Ranking changes to a minibinder against a DUF2240 family protein

The target is a DUF2240 family protein from Methanosarcinales.

Target sequence: MSEILFTAAMPFKRKGVDSMKENEFIMALSIDLNWFKPATARAFVRTAVEKGILSRETDMLKAQFNIEDVEIPIGFVPGTDSFEEINVFDQIIERIMVNTRDDKQSIIARINQKKNETGNLFTIEVLGILLAREYGIDVDDLIDRSYEELFRK

Starting binder sequence: MSPRRRRKREQALRDLNEKGERSRRRVGLPEEELPPIEPDASIEELVRYLEAVLRGLPPEEAVEVNIFFAEKLLAVN

Predicted complex (target, then binder):
């Protein structure tokens, strides 16, 4: 039984349904349960769909598990660091800002310049990782989390 | 494009080709099916080459190939 399964099951169990609109699911995690900021809840949905725990069809999410079989521990709260924003680009930028004391706009501009110079062949995530490495900043943990986005244009 | 910049670009393209062949060889994939990189390759040709290199690579090797390609292409600009 995984923490992601408990987290995904809670909105469905609270309403007694096995599908709901994505916005309703996000509001359940962020406002009703107060577990995540909205951005983190959207990142959780992306992860849960990617892992096959949820399916997405237009604006609907459906549980890919039997909701009644999931026994959520009393007092369960998901770890915030595990599901905090999966927008890897923003996390790369923040790490560069902290380590170099450059402002966000300057770092983004440099990444966009690299994107233009390479003919838009690479994602901004790949180029951000390259920029961090040029500064000597370790981002290997972010690479593991962003693998799928590294191959998208 | 100046002659000096053209030579640097041609060297970068050779480095990309060598990296692509080496990465596939390391994991036991056929390297002979890689499309040739022409000295005047377009962005579209480079995309097709990169996609061919990445086909079947394990995730860790694919990430390093992507970063290597980005680094080499930036170095000639």
């Amino acid at each position: 039984m995984s923490e992601i399964l408990f987290t995904a099951a809670m909105p469905f169990k609270r309403k007694g349904v096995d599908s709901m609109k994505e916005n309703e699911f996000i509001m359940a995690l962020s406002i009703d349960l107060n577990w995540f900021k909205p951005a983190t809840a959207r990142a959780f949905v992306r992860t849960a769909v990617e892992k096959g725990i949820l399916s997405r069809e237009t604006d609907m999410l459906k549980a890919q598990f039997n909701i009644e079989d999931v026994e959520i521990p009393i007092g369960f709260v998901p770890g915030t660091d595990s599901f905090e924003e999966i927008n890897v680009f923003d996390q790369i930028i923040e790490r560069i800002m902290v380590n170099t004391r450059d402002d966000k706009q300057s770092i983004i501009a440099r990444i966009n310049q690299k994107k233009n110079e390479t003919g838009n062949l690479f994602t901004i995530e790949v180029l951000g990782i390259l920029l961090a490495r040029e500064y000597g900043i370790d981002v290997d943990d972010l690479i593991d989390r962003s693998y799928e986005e590294l191959f998208r244009k | 494009m100046s002659p000096r910049r053209r030579r640097k670009r041609e060297q970068a393209l050779r480095d990309l080709n060598e990296k692509g062949e080496r990465s596939r060889r390391r994991v036991g994939l056929p390297e002979e099916e890689l499309p040739p990189i022409e000295p005047d390759a377009s962005i579209e040709e480079l995309v097709r080459y990169l996609e061919a290199v990445l086909r079947g690579l394990p995730p860790e090797e694919a990430v390093e190939v992507n970063i290597f390609f980005a680094e080499k292409l930036l170095a000639v600009n």

Structures and outcomes alike are computed, so every ranking reflects a prediction and not a laboratory measurement.

How does I43M, in the binder's second helix, compare with the starting design?

Result: It ranks about the same. I43 only grazes target T118 and G119, and methionine only grazes T118, so the position probably contributes little. The starting design remains the parent sequence, the best design so far and the basis for the next variant.

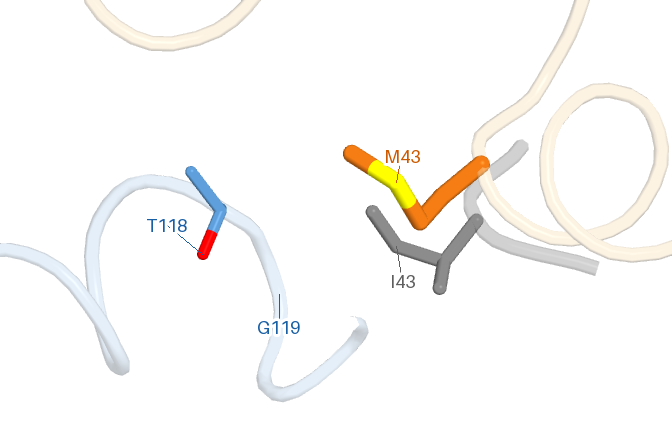
Binder change I43M, with the old side chain in gray, the new one in orange, and target T118 and G119 in blue. Each close-up shows one of several predicted models, with close polar atoms joined by dashes; some don't hold up in repeat predictions, and the text doesn't count them.

What happens when A62D puts an acid in the binder's third helix?

Result: The variant ranks far worse. A62 rests against target F151, whereas the aspartate variant cannot be placed reliably on the target. A larger, charged group likely fits poorly beside that aromatic ring.

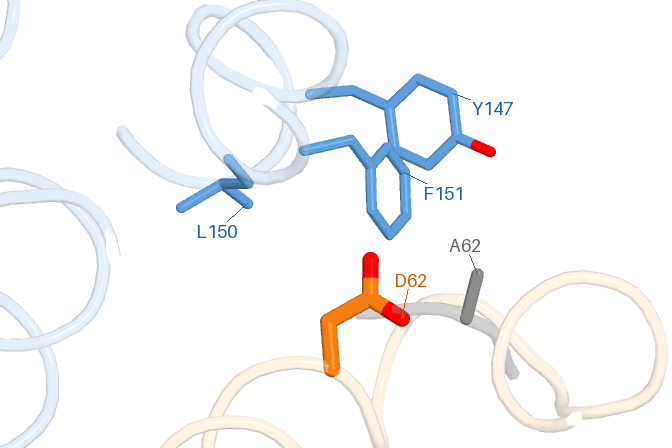
A62D, overlaid on the parent's pose, with target Y147, L150 and F151.

How does the binder fare with I67Y, also in the third helix?

Result: It ranks worse. I67 lightly brushes target I129, L130, R133 and I143, and with tyrosine the predicted complex is uncertain. The space between these residues may not accept a rigid ring.

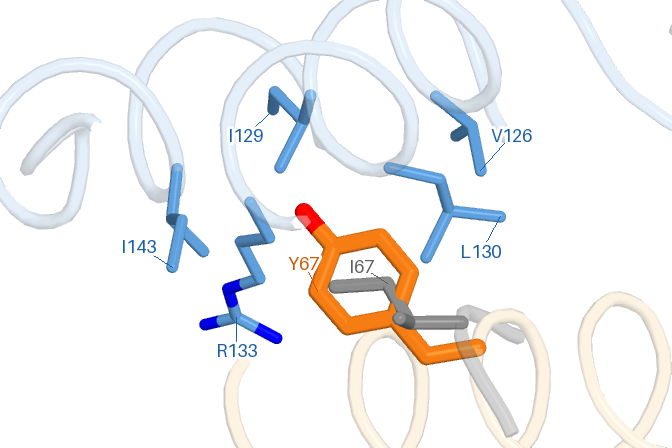
I67Y with target V126, I129, L130, R133 and I143.

What does A70I do, one turn further along the helix?

Result: This change ranks worse. A70 lies against target F122, and isoleucine leaves no dependable model of the complex. Alanine may permit a close approach that a branched side chain obstructs.

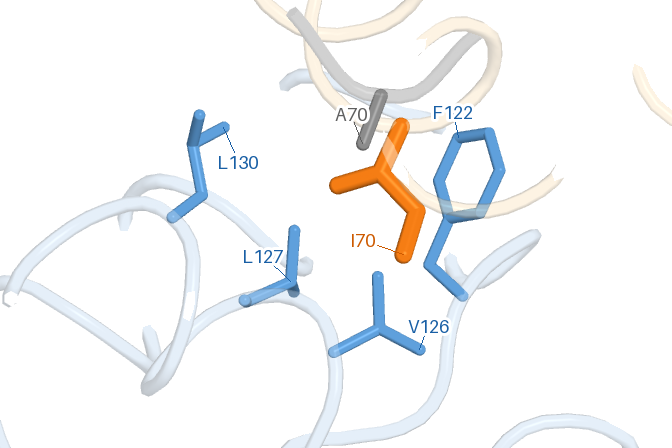
A70I, overlaid on the parent's pose, with target F122, V126, L127 and L130.

Where does E71I rank, exchanging a third-helix acid for a hydrophobic residue?

Result: Worse than the parent sequence. Despite its charge, E71 packs against target L130. Isoleucine might seem a natural partner for leucine, but the variant's placement is uncertain, and the contacts do not explain why.

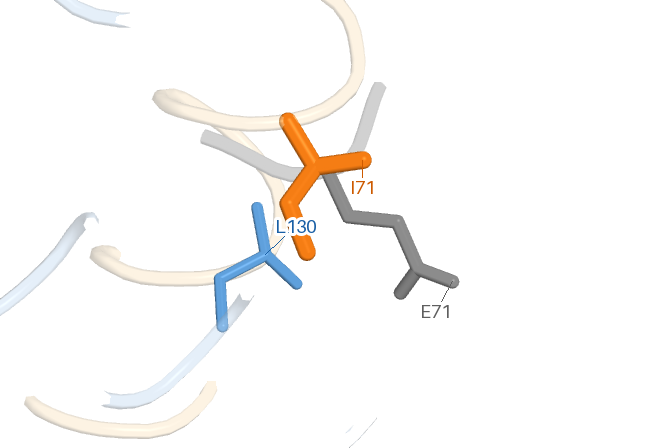
E71I, overlaid on the parent's pose, with target L130.

What is the effect of L73T, near the end of the third helix?

Result: The variant ranks worse. L73 sits against target F122, while threonine gives no reliable arrangement. Being shorter, more polar and less suited to a helix, it probably covers the ring less well.

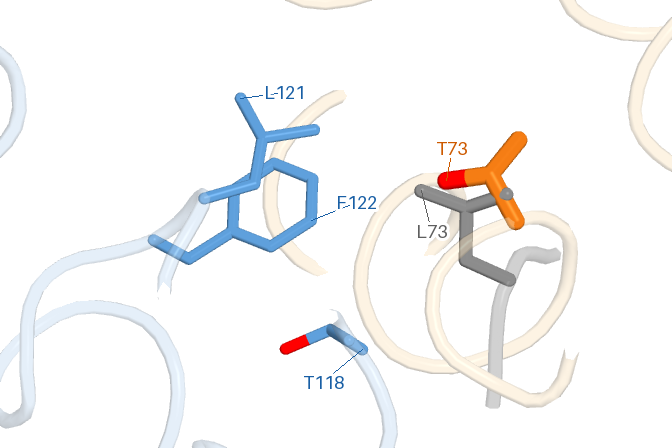
L73T, overlaid on the parent's pose, with target T118, L121 and F122.

How does F69A rank, replacing a third-helix ring with a small side chain?

Result: It ranks far better, and F69A enters the parent sequence. Alanine still touches target F122, as phenylalanine did, but contacts shift elsewhere. Binder I67 now packs against target L130, and binder E60 comes near the like-charged target D144. Binder V47, A62 and N77 lose their packing with target L121, F151 and E117, respectively. The bulky ring may have kept the helix from seating well.

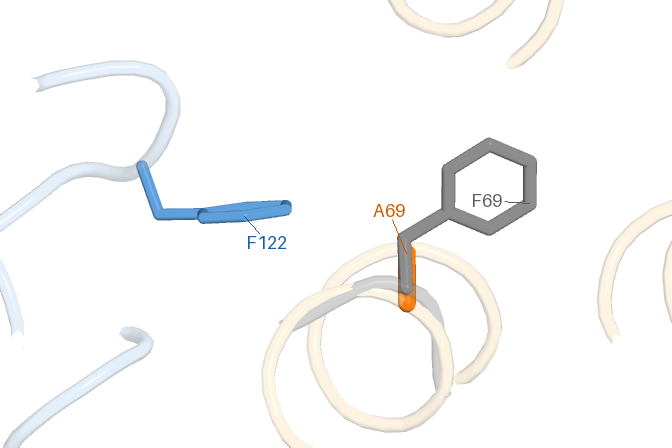
F69A with target F122.

What follows from L50F, in the binder's second helix?

Result: This variant ranks far worse. Both leucine and phenylalanine contact target F122, so the contacts alone do not account for the drop. Crowding around that ring is one possibility.

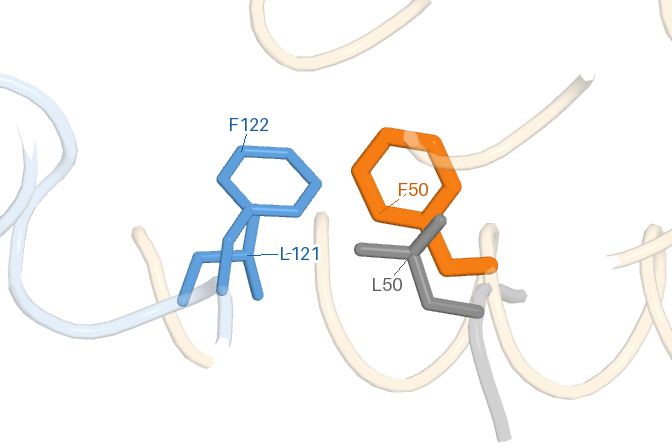
L50F with target L121 and F122.

What does L54I do, moving the branch point of a second-helix side chain?

Result: It ranks better and is carried forward alongside F69A. L54 packs against target F151. Isoleucine keeps that contact, adds target L150 and makes a backbone hydrogen bond to target Y147. Its shape seems to suit this hydrophobic patch more closely.

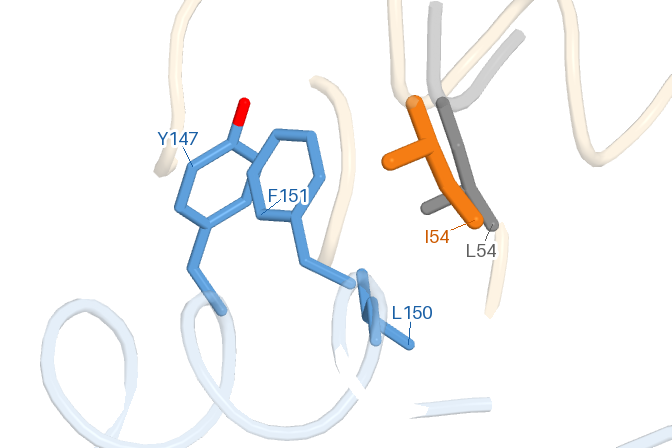
L54I with target Y147, L150 and F151.

How does I67N compare, with a polar amide in the third helix?

Result: It ranks far worse. In the current parent sequence, I67 nestles against target I129 and L130, while the asparagine variant has no trustworthy placement. An amide would likely give up water there without finding hydrogen bond partners.

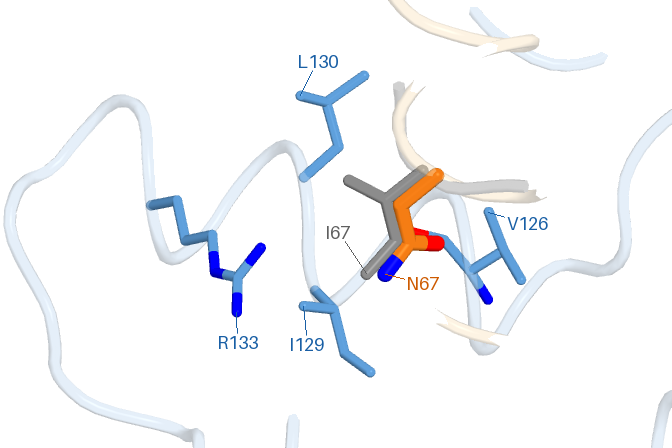
I67N, overlaid on the parent's pose, with target V126, I129, L130 and R133.

And what about I67F at the same position?

Result: This too ranks far worse. Isoleucine's fit against target I129 and L130 gives way to an uncertain complex. Taken with tyrosine and asparagine, this suggests that the site needs both nonpolar chemistry and a compact shape.

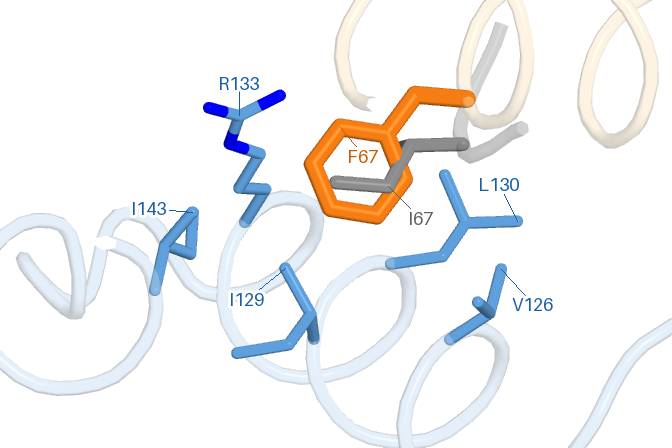
I67F with target V126, I129, L130, R133 and I143.

What happens with P59H, at the start of the third helix?

Result: The variant ranks far worse. P59 lies against target Y147. Histidine keeps that contact, touches target D144 and hydrogen bonds to the backbone of target I143, while binder I43 and V47 reach target G119 and L121. However, binder I54 loses its links to target Y147 and L150, and binder E60 leaves target I143. Proline's rigidity may position the helix in a way the added contacts cannot replace.

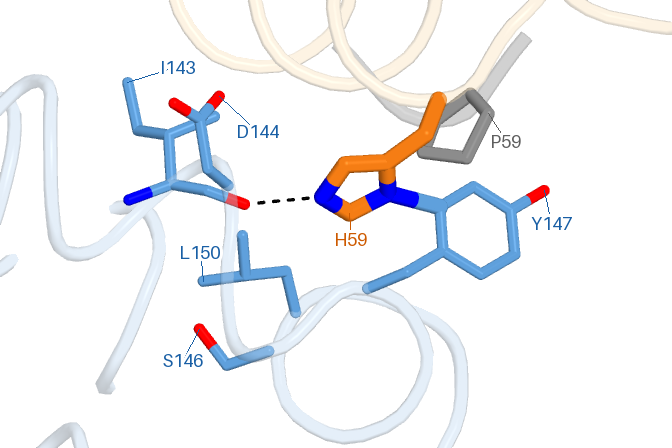
P59H with target I143, D144, S146, Y147 and L150.

Where does A69I rank, with a mid-sized side chain at this third-helix position?

Result: Far worse than the parent sequence. Isoleucine touches target F122 just as alanine does, but the backbone hydrogen bond between binder I54 and target Y147 disappears. As with phenylalanine, extra bulk here probably disturbs how the binder sits.

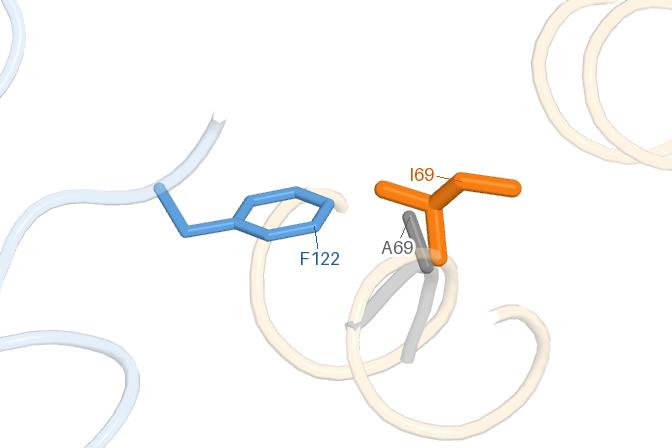
A69I with target F122.

How does the binder respond to I54R, a positive charge in the second helix?

Result: It ranks worse. Arginine still reaches target F151, and binder A62 gains a contact with that ring, but isoleucine's packing with target L150 and hydrogen bond to target Y147 are gone. A long, charged side chain seems a poorer match for this nonpolar patch.

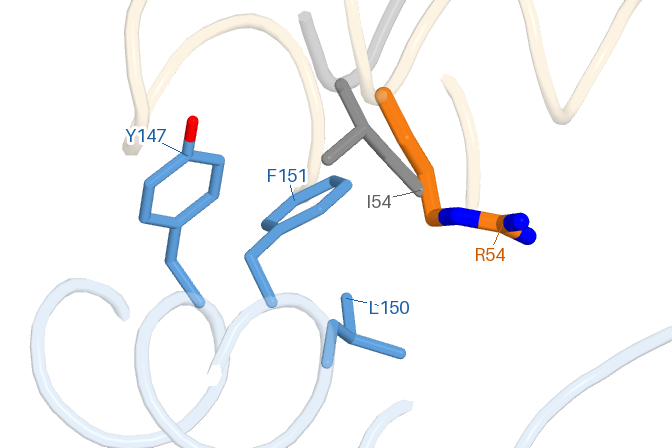
I54R with target Y147, L150 and F151.

What is the effect of E71F, which puts a ring in the third helix?

Result: The change ranks far worse. E71 lies against target L130, and with phenylalanine the binder cannot be placed with confidence. Both hydrophobic replacements rank below glutamate, which hints that its charge or flexibility matters.

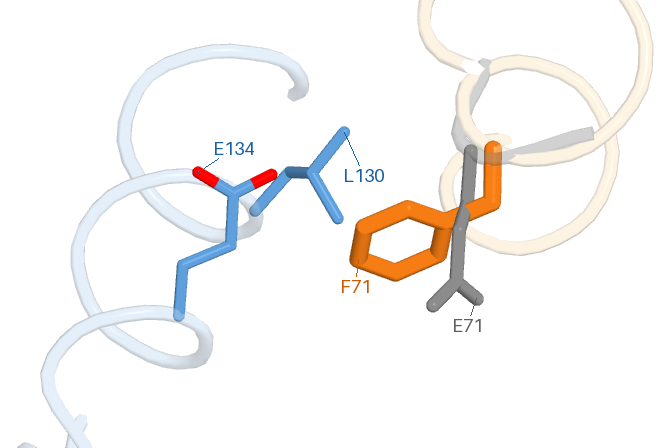
E71F, overlaid on the parent's pose, with target L130 and E134.

How does A69G fare, taking a methyl group off the third helix?

Result: It ranks far worse. Alanine's methyl group meets target F122, and glycine yields no dependable complex. Glycine offers nothing to pack and tends to loosen helices, so the position appears to need a side chain, though a very small one.

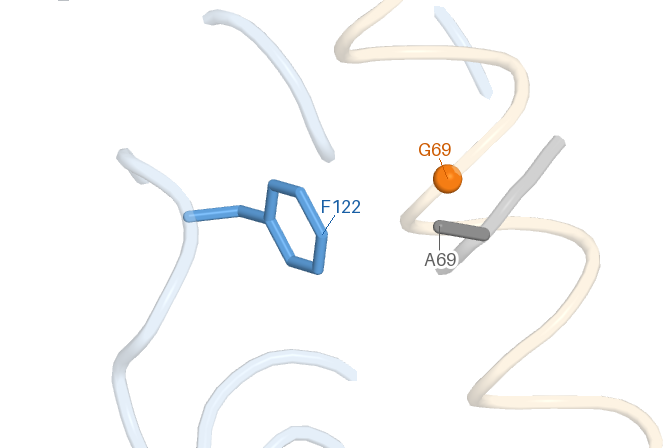
A69G with target F122.

What does A62V do, earlier in the same helix?

Result: The variant ranks far worse. A62 now rests against target Y147, and valine leaves the binder's placement in doubt. Since both aspartate and nonpolar valine rank poorly, size or weaker helix formation is a likelier shared cause than charge.

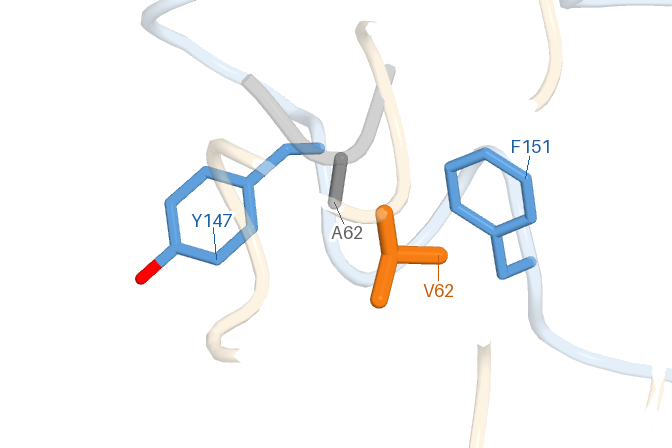
A62V with target Y147 and F151.

What happens when E60R reverses a charge near the start of the third helix?

Result: It ranks better, and E60R joins the parent sequence. E60 packs against target I143, whereas arginine forms a salt bridge with target D140 and a hydrogen bond to its backbone. Binder E64 is no longer close to that acid and meets target I143, and binder V47 and L50 gain contact with target L121. Binder I54 loses its links to target Y147 and L150, so those appear dispensable. Removing a negative charge near target D140 and D144 plausibly helps.

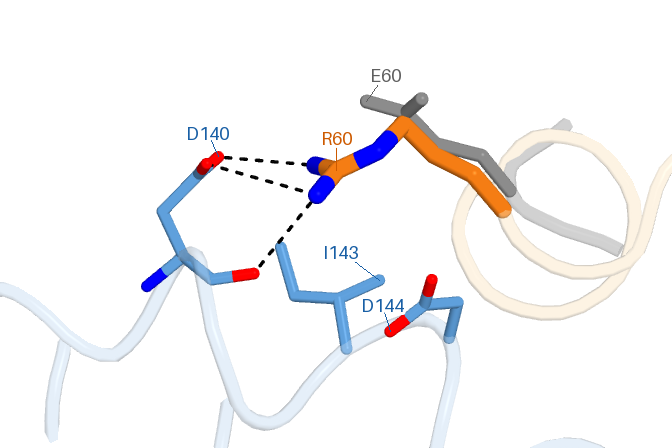
E60R with target D140, I143 and D144.

How does R60Y compare, with a neutral ring at that position?

Result: It ranks about the same, and the parent sequence keeps arginine. Tyrosine trades both bonds to target D140 for packing against target I143, and binder E64 again lies near D140. The salt bridge therefore seems optional. What arginine and tyrosine share, and what may matter more, is the absence of glutamate's negative charge.

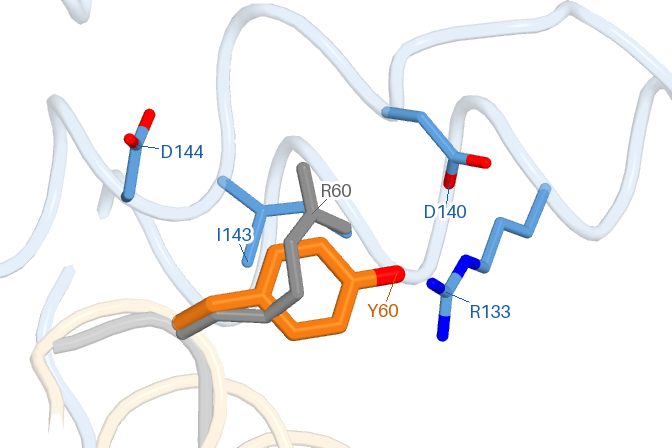
R60Y with target R133, D140, I143 and D144.

The best design overall is L54I/E60R/F69A, which ranks far better than the start and has a confidently predicted interface.

Final binder sequence: MSPRRRRKREQALRDLNEKGERSRRRVGLPEEELPPIEPDASIEELVRYLEAVIRGLPPREAVEVNIFAAEKLLAVN

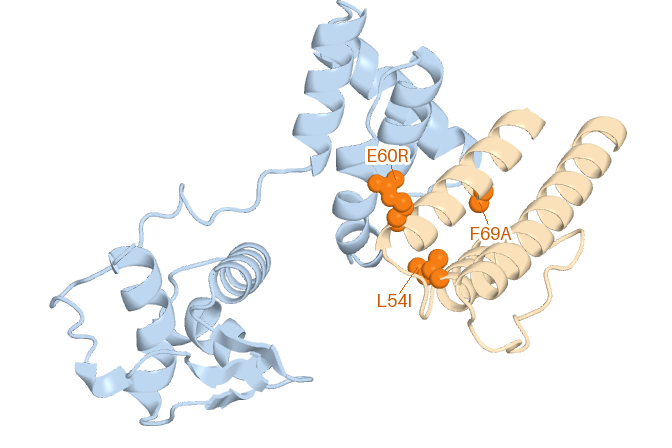
The whole final complex, with the target in pale blue, the binder in pale orange and the side chains of L54I/E60R/F69A as orange spheres.

Against this target, the predictions favor a largely hydrophobic face carried by the binder's third helix and supported by its second. Around target F122, they favor alanine at binder positions 69 and 70, flanked by leucine at 50 and 73. Binder I67 supplies a compact aliphatic side chain for target I129 and L130. At target Y147 and F151, the preferred binder residues are isoleucine at 54, proline at 59 and alanine at 62. Binder L46, V47, V63, N66 and L74 also pack in the model, and E64 forms a salt bridge with target R133, though no variant tests these positions.

Near the target's acidic D140 and D144, the predictions favor arginine or tyrosine over glutamate at binder position 60, while glutamate remains preferred at 71. They argue against added bulk at 50, 62, 69 and 70, rings or an amide at 67, hydrophobic replacements at 71, arginine at 54, histidine at 59, glycine at 69 and threonine at 73. Across this face, side chains of the fitting size and shape appear to count for more than larger ones.